Q: The target is a DUF2089 domain-containing protein from the Terrabacteria group.

Target sequence: MKSDWIFNLDDNEIAFIKQFILSSGSLKSMANYYDSSYHIIRNNLNQLIEKVKLMEVDEDPYVKFIKSLALQDKYDYETTKKLIDKYNERRQANE

Starting nanobody: QVQLVESGGGVVQPGRSLRLSCAASGFFVNIKTSGWYRQAPGKQRELVASIREYDGSTYYADSVKGRFTISRDNSKNTMYLQMNSLKPEDTAVYYCAKLVSSFGGPTYYVWGQGTQVTVSS

This is the structural model for those sequences.
């Protein structure tokens, strides 16, 4: 479920990522592969990076686990919310 | 994806100059060739000048050689056409176009809306 950002990419964007990996991150090699220039490849990479950043929505696995226990009636809603809030406060403080 | 917007057209007297701009926005395509085309009333659209993205090589139609210069500014994603010594026969709608491909698919053209250049005697 946490690969949702990749399913929001079209086949063209996924092909670009695949070639980026195959080129070991070399934009010069990608430019040669696509018969293009470094600047075009770099611009496309930058735009793809920004698109991925906008789609990056993390639900912390621990928060997901706590919510699953509440769905099994092991915690009431109020207790579940307190656990999640406390965990998130600690996590944000450790940025 | 790619959107092309031309600017810089207008009405000028023969012998004067204009500079056309083509701003590219959107994406996510591989750009192979960028160019300027023009279409006069009652005539077919013709290639005026182009730049190959890979090596920067340029082409000019014989009718504009020595008078027109194509260039680009990669930091602004903008292509230019400097048009000097304009003649009445240069009167046309000027279009920027890019020959592009997807990174796993076919090659196709993207066209701007066009900008009018009128050289009146």
């Amino acid at each position: 479920m946490k690969s949702d950002w990749i399913f929001n990419l079209d086949d063209n964007e996924i092909a670009f990522i695949k070639q980026f990996i195959l080129s070991s991150g070399s934009l010069k090699s990608m430019a040669n592969y696509y018969d293009s220039s470094y600047h075009i490849i770099r611009n496309n990479l930058n735009q793809l990076i920004e698109k991925v950043k906008l789609m990056e929505v993390d639900e912390d696995p621990y928060v997901k686990f706590i919510k699953s226990l509440a769905l099994q009636d092991k915690y009431d809603y109020e207790t579940t919310k307190k656990l999640i809030d406390k965990y998130n406060e600690r996590r944000q403080a450790n940025e | 994806q790619v959107q092309l917007v031309e600017s810089g057209g207008g009405v000028v007297q023969p012998g004067r100059s204009l500079r056309l701009s083509c701003a590219a926005s959107g994406f996510f395509v591989n750009i192979k060739t960028s160019g300027w085309y023009r279409q006069a009333p009652g005539k077919q659209r013709e290639l005026v000048a182009s730049i190959r993205e890979y090596d920067g090589s340029t082409y000019y139609a014989d009718s504009v050689k020595g008078r027109f210069t194509i260039s680009r500014d990669n930091s602004k994603n903008t292509m230019y056409l400097q048009m000097n010594s304009l003649k009445p026969e240069d009167t046309a709608v000027y279009y920027c176009a890019k020959l592009v491909s997807s990174f796993g698919g076919p090659t196709y053209y993207v066209w701007g809306q066009g900008t009018q250049v009128t050289v009146s005697s």

A: All structures and outcomes here are computed predictions, not experimental measurements.

Q: What does the first round, Phe28→Glu/Tyr54→Met, do to the nanobody?

A: It ranks worse, so the starting design remains the parent. In CDR1, Phe28 nestles among the target's helical residues Asn12, Glu13, Phe16, Asn44 and Leu48, while Tyr54 in CDR2 rests against target Asp35 and Ser36. The variant cannot be placed reliably, and neither mutation can be blamed alone.

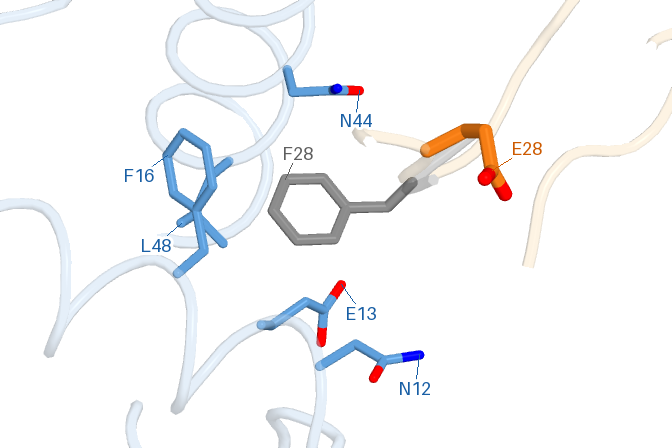
Phe28→Glu beside target Asn12, Phe16 and Leu48, with the old side chain gray, the new one orange and target residues blue. In every panel, a dashed line is a polar contact in that particular model; the text follows the consensus of the predictions, so the two can differ.

Q: What about Ser102→Leu/Phe103→Met in CDR3?

A: Predicted affinity falls, and the pair is dropped. Both original residues touch target Asn12, and Phe103 also reaches target Phe16, Tyr34 and Asn44. A flexible methionine may fit there less well than a ring, but no dependable pose shows this.

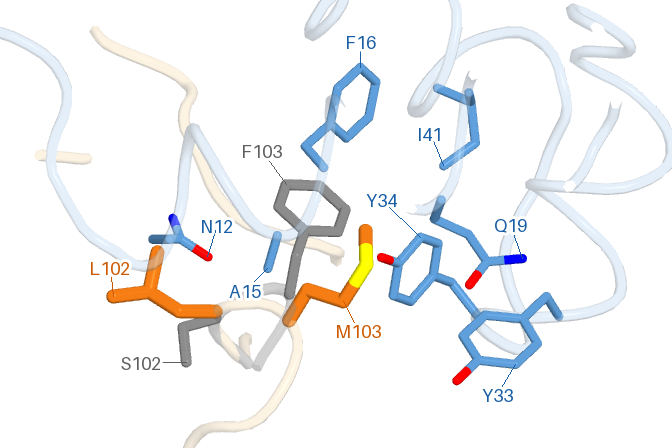
Ser102→Leu/Phe103→Met laid onto the parent's pose, near target Asn12, Phe16 and Tyr34.

Q: And Ser101→Gln?

A: This ranks better and becomes the parent. Serine has no steady partner, whereas the longer glutamine just grazes target Tyr34. Binder Asn30 also settles against that tyrosine, while binder Phe27 and Ser102 lose some packing. These small shifts do not clearly explain the gain.

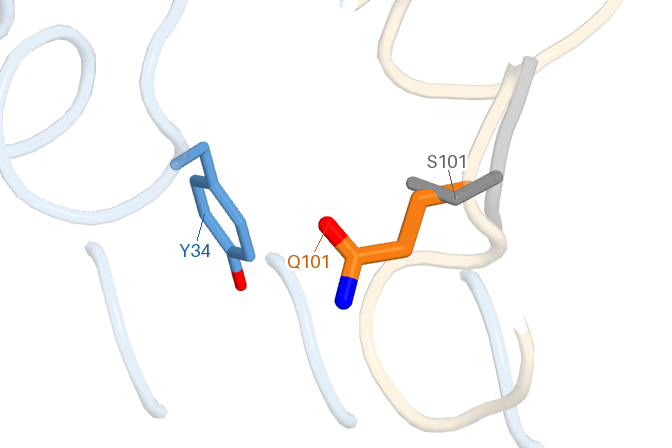
Ser101→Gln beside target Tyr34.

Q: How does Phe28→Leu/Lys32→Glu fare?

A: It ranks far worse, with no reliable pose, and the parent stays. The mutations remove the aromatic ring at 28 and the lysine that forms a salt bridge with target Asp35. Glutamate could repel that aspartate, though this round cannot separate the two effects.

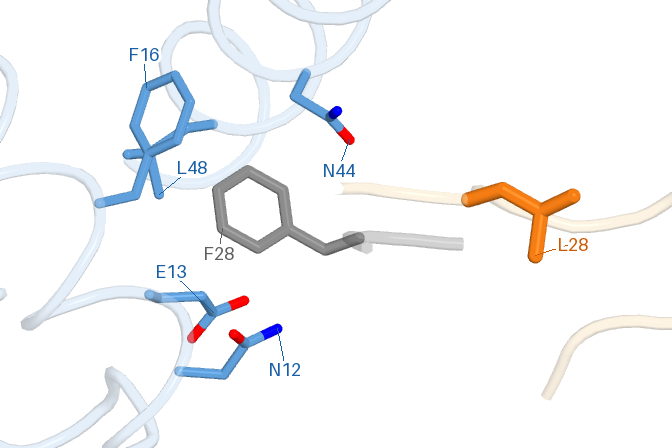
Phe28→Leu laid onto the parent's pose, among target Asn12, Phe16 and Leu48.

Q: What happens with Phe28→Asn alone?

A: Predicted affinity falls sharply, so phenylalanine stays. The variant's position on the target is uncertain, but a small polar amide probably cannot replace the ring's packing against target Phe16 and Leu48.

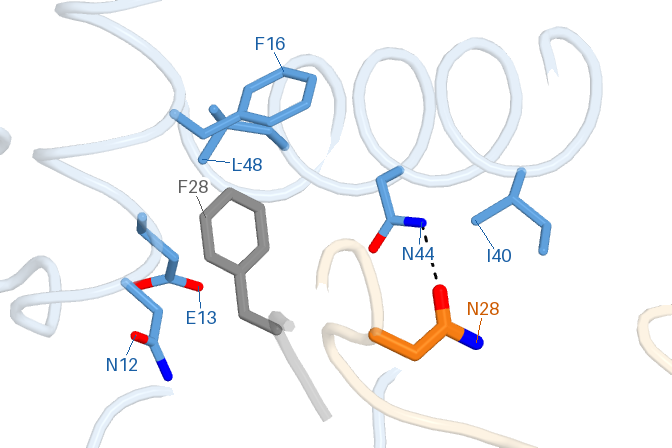
Phe28→Asn with target Phe16, Asn44 and Leu48.

Q: And Phe28→Asp?

A: It too ranks far worse and is discarded. No trustworthy pose emerges. In the parent's arrangement, aspartate would bring a negative charge to a partly hydrophobic site beside target Glu13, a likely penalty on top of losing the ring.

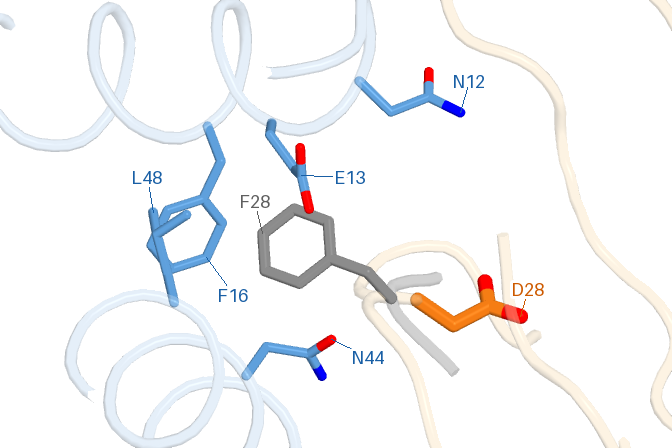
Phe28→Asp with target Glu13, Phe16 and Leu48.

Q: What does Ser102→Tyr do?

A: Predicted affinity rises, and the mutation is carried forward. Serine only brushes target Asn12, whereas tyrosine packs against it, and binder Phe103 gives up its own packing there. The larger side chain probably covers this part of the helix more fully.

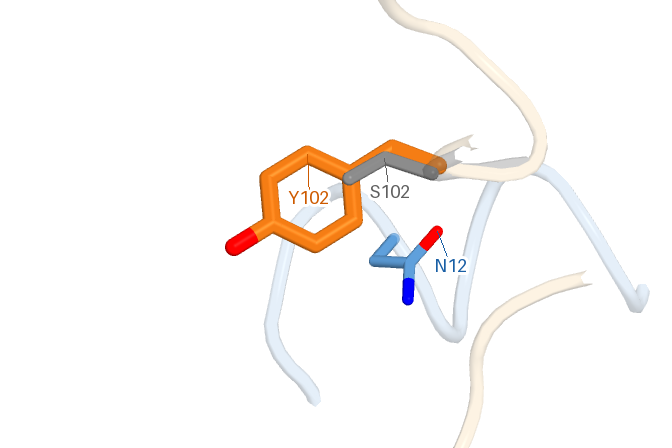
Ser102→Tyr beside target Asn12.

Q: How about Glu53→Leu/Phe103→Met?

A: The pair ranks far worse, leaving the parent unchanged. Glu53 in CDR2 hydrogen-bonds to target Ser37 and lies against target Ser36 and Ile40, while Phe103 meets target Ala15, Phe16, Tyr34 and Asn44. Leucine's side chain cannot hydrogen-bond and methionine lacks a ring. Either could matter, and the variant has no reliable pose to inspect.

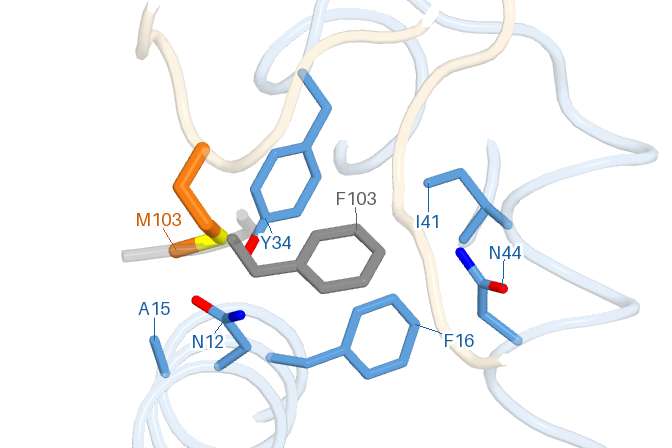
Phe103→Met among target Ala15, Phe16, Tyr34 and Asn44.

Q: What comes of Asn30→Ile/Tyr102→Met?

A: It ranks better and is the new parent. Asn30 in CDR1 hydrogen-bonds to target Ser36 and the backbone of target Tyr34. Isoleucine trades those bonds for packing against Tyr34, while Met102 keeps the contact with target Asn12. Binder Lys32 now bonds to the target's Tyr34 backbone, and binder Arg52 gains a salt bridge with target Asp35. The target's loop may be held better this way, but neither mutation earns the credit alone.

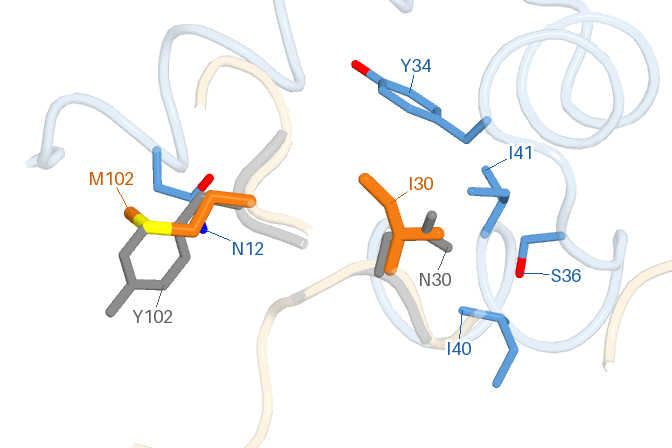
Asn30→Ile/Tyr102→Met with target Asn12, Tyr34 and Ser36.

Q: And Phe28→Leu/Ile31→Val?

A: Predicted affinity falls steeply, and neither is kept. Val31 preserves isoleucine's backbone hydrogen bond to target Ser36 and its packing against target Ile40. Leu28, however, only skims target Asn44 and Gln47, and the salt bridge from binder Arg52 disappears. Position 28 is the likelier cause, suggesting that hydrophobicity alone is not enough there.

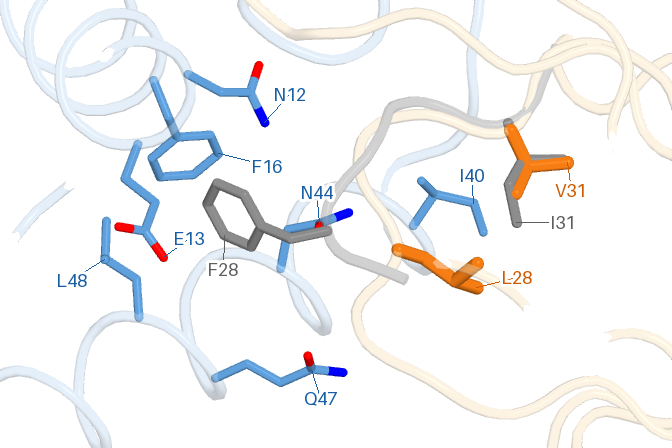
Phe28→Leu/Ile31→Val with target Phe16, Ile40, Asn44 and Gln47.

Q: Where does Phe27→Tyr/Phe103→Pro rank?

A: Better than the parent, which it replaces. Phe27 offers a backbone hydrogen bond to target Gln47. Tyrosine, with its added hydroxyl, hydrogen-bonds to target Glu13 and packs against both residues. Pro103 sits against target Asn12 and Phe16 and keeps the backbone bond to target Tyr34, though not the one to Asn12. Elsewhere, binder Phe28 switches its backbone bond from target Asn12 to Gln47, binder Tyr54 bonds to target Asn32, and binder Gln101 rests against target Tyr34. Proline may stiffen CDR3 usefully, but its contribution is not isolated.

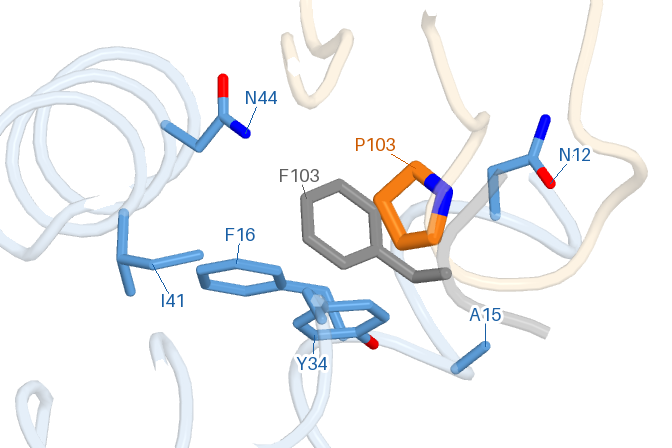
Phe103→Pro among target Asn12, Phe16 and Tyr34.

Q: What is the effect of Gly104→Ile?

A: Predicted affinity falls, so glycine stays. Isoleucine retains the backbone bond to target Asn12 and adds packing against target Asp11 and Ala15. Yet binder Gln101 loses its packing on target Tyr34, binder Pro103 its bond to that residue, and binder Glu53 its bond to target Ser37. The bulk seems to shift the interface at a cost that the new contacts do not repay.

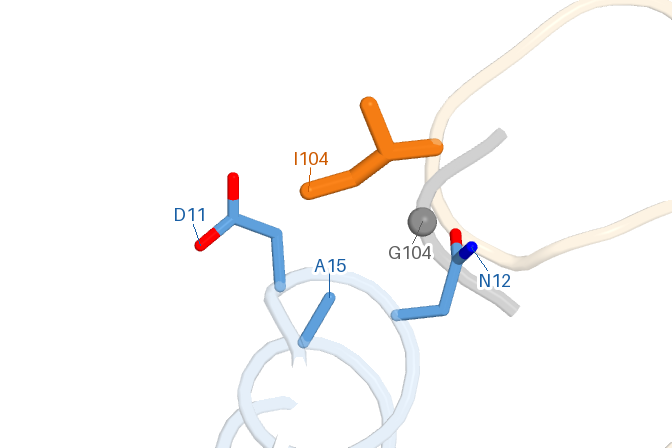
Gly104→Ile beside target Asp11, Asn12 and Ala15.

Q: And Glu53→Arg?

A: That ranks far worse and is set aside. Arginine still touches target Ile40 but loses glutamate's hydrogen bond to target Ser37 and its packing along that loop. Packing also disappears between binder Tyr27 and target Glu13, and between framework Asn74 and target His39. A long, positive side chain apparently suits this spot poorly compared with a hydrogen-bond acceptor.

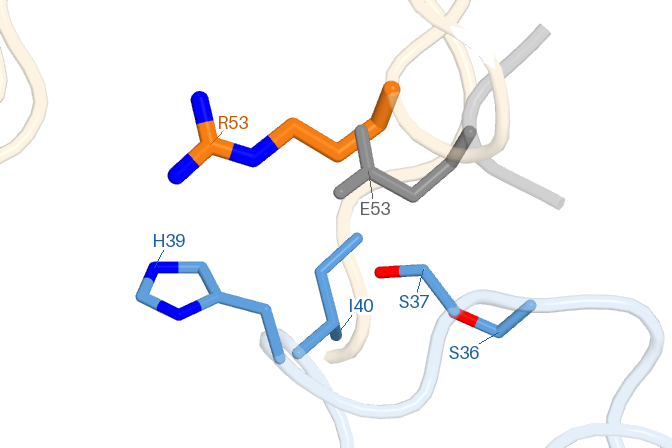
Glu53→Arg with target Ser36, Ser37, His39 and Ile40.

Q: What about its neighbour, with Tyr54→Ser?

A: Predicted affinity is about level, and the parent is retained. Serine keeps contact with target Ser36 but gives up the hydrogen bond to target Asn32 and the packing against target Asn32 and Asp35. Those contacts appear to contribute little overall.

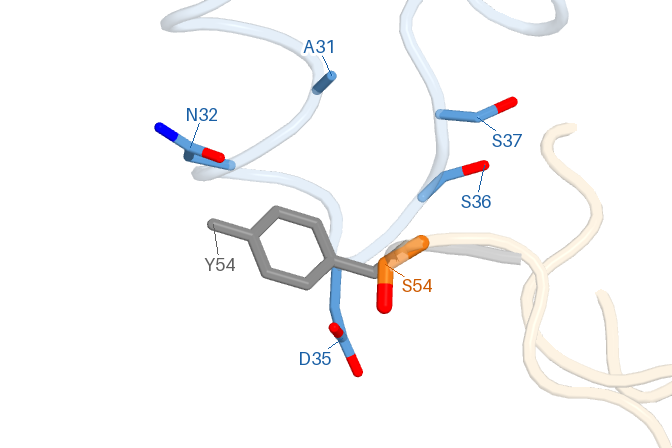
Tyr54→Ser near target Asn32, Asp35 and Ser36.

Q: How does Phe28→His compare?

A: It ranks worse and is not adopted. Histidine hydrogen-bonds to target Gln47 and lies against it, but leaves the site formed by target Asn12, Glu13, Phe16, Asn44 and Leu48. Although aromatic, it is probably too small and polar to stand in for phenylalanine.

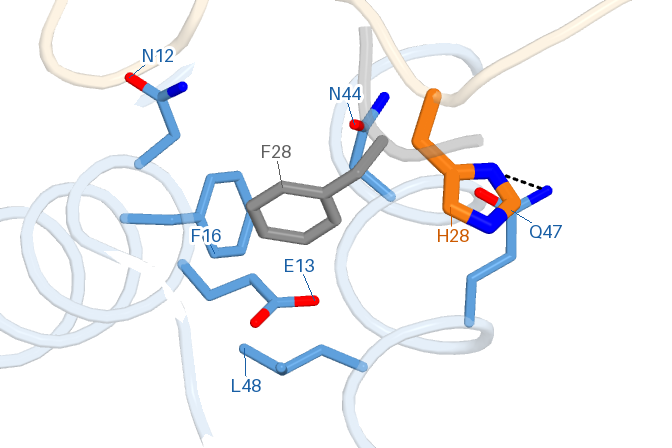
Phe28→His with target Phe16, Gln47 and Leu48.

Q: And Pro103→Glu?

A: There is a large fall in predicted affinity, so proline stays. Glutamate touches target Asn12 and Ala15 and makes a backbone bond to Asn12, but loses proline's contacts with target Phe16 and Tyr34. Binder Gln101 and Met102 lose packing too, and binder Glu53 loses its bond to target Ser37. A charge seems ill suited to this aromatic patch.

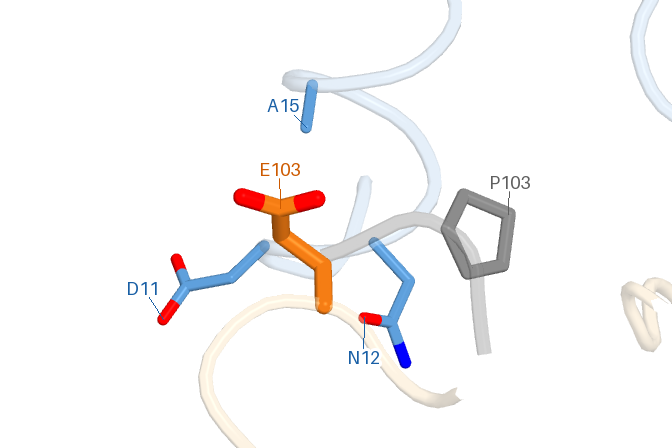
Pro103→Glu near target Asp11, Asn12 and Ala15, with the parent laid onto the new pose.

Q: Which design is best overall?

A: The one carrying Phe27→Tyr/Asn30→Ile/Ser101→Gln/Ser102→Met/Phe103→Pro, which ranks far better than the start.

Its sequence: QVQLVESGGGVVQPGRSLRLSCAASGYFVIIKTSGWYRQAPGKQRELVASIREYDGSTYYADSVKGRFTISRDNSKNTMYLQMNSLKPEDTAVYYCAKLVQMPGGPTYYVWGQGTQVTVSS

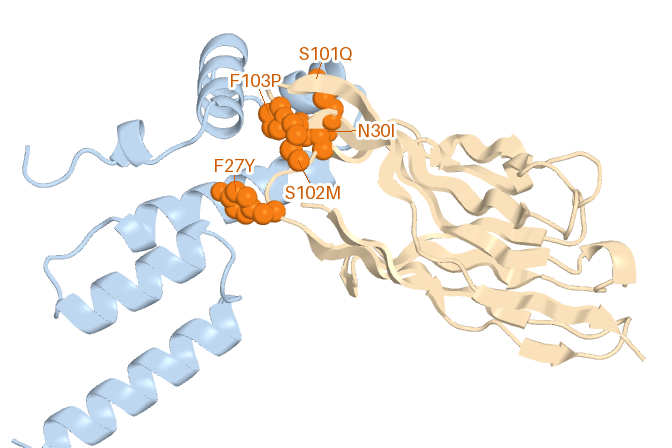
The whole final complex, with the target pale blue, the binder pale orange and side chains that differ from the start as orange spheres.

Q: What does this target want from a binder?

A: The predictions favor an interface anchored by CDR1, with Phe28 against target Phe16 and Leu48; every variant replacing it ranks worse. Nearby they favor Tyr27 bonding to target Glu13 and a hydrophobic Ile30 against target Tyr34 and Ile41, though each arrives with a second mutation.

Along the target's loop, the preferred design has Glu53 hydrogen-bonding to target Ser37 and Arg52 pairing with target Asp35, while binder position 54 tolerates a small serine. In CDR3, the predictions favor glutamine at 101, a sizeable tyrosine or methionine at 102 against target Asn12, a nonpolar ring such as proline at 103, and glycine at 104. They argue against smaller or polar residues at 28, arginine at 53, glutamate at 103 and a bulky isoleucine at 104.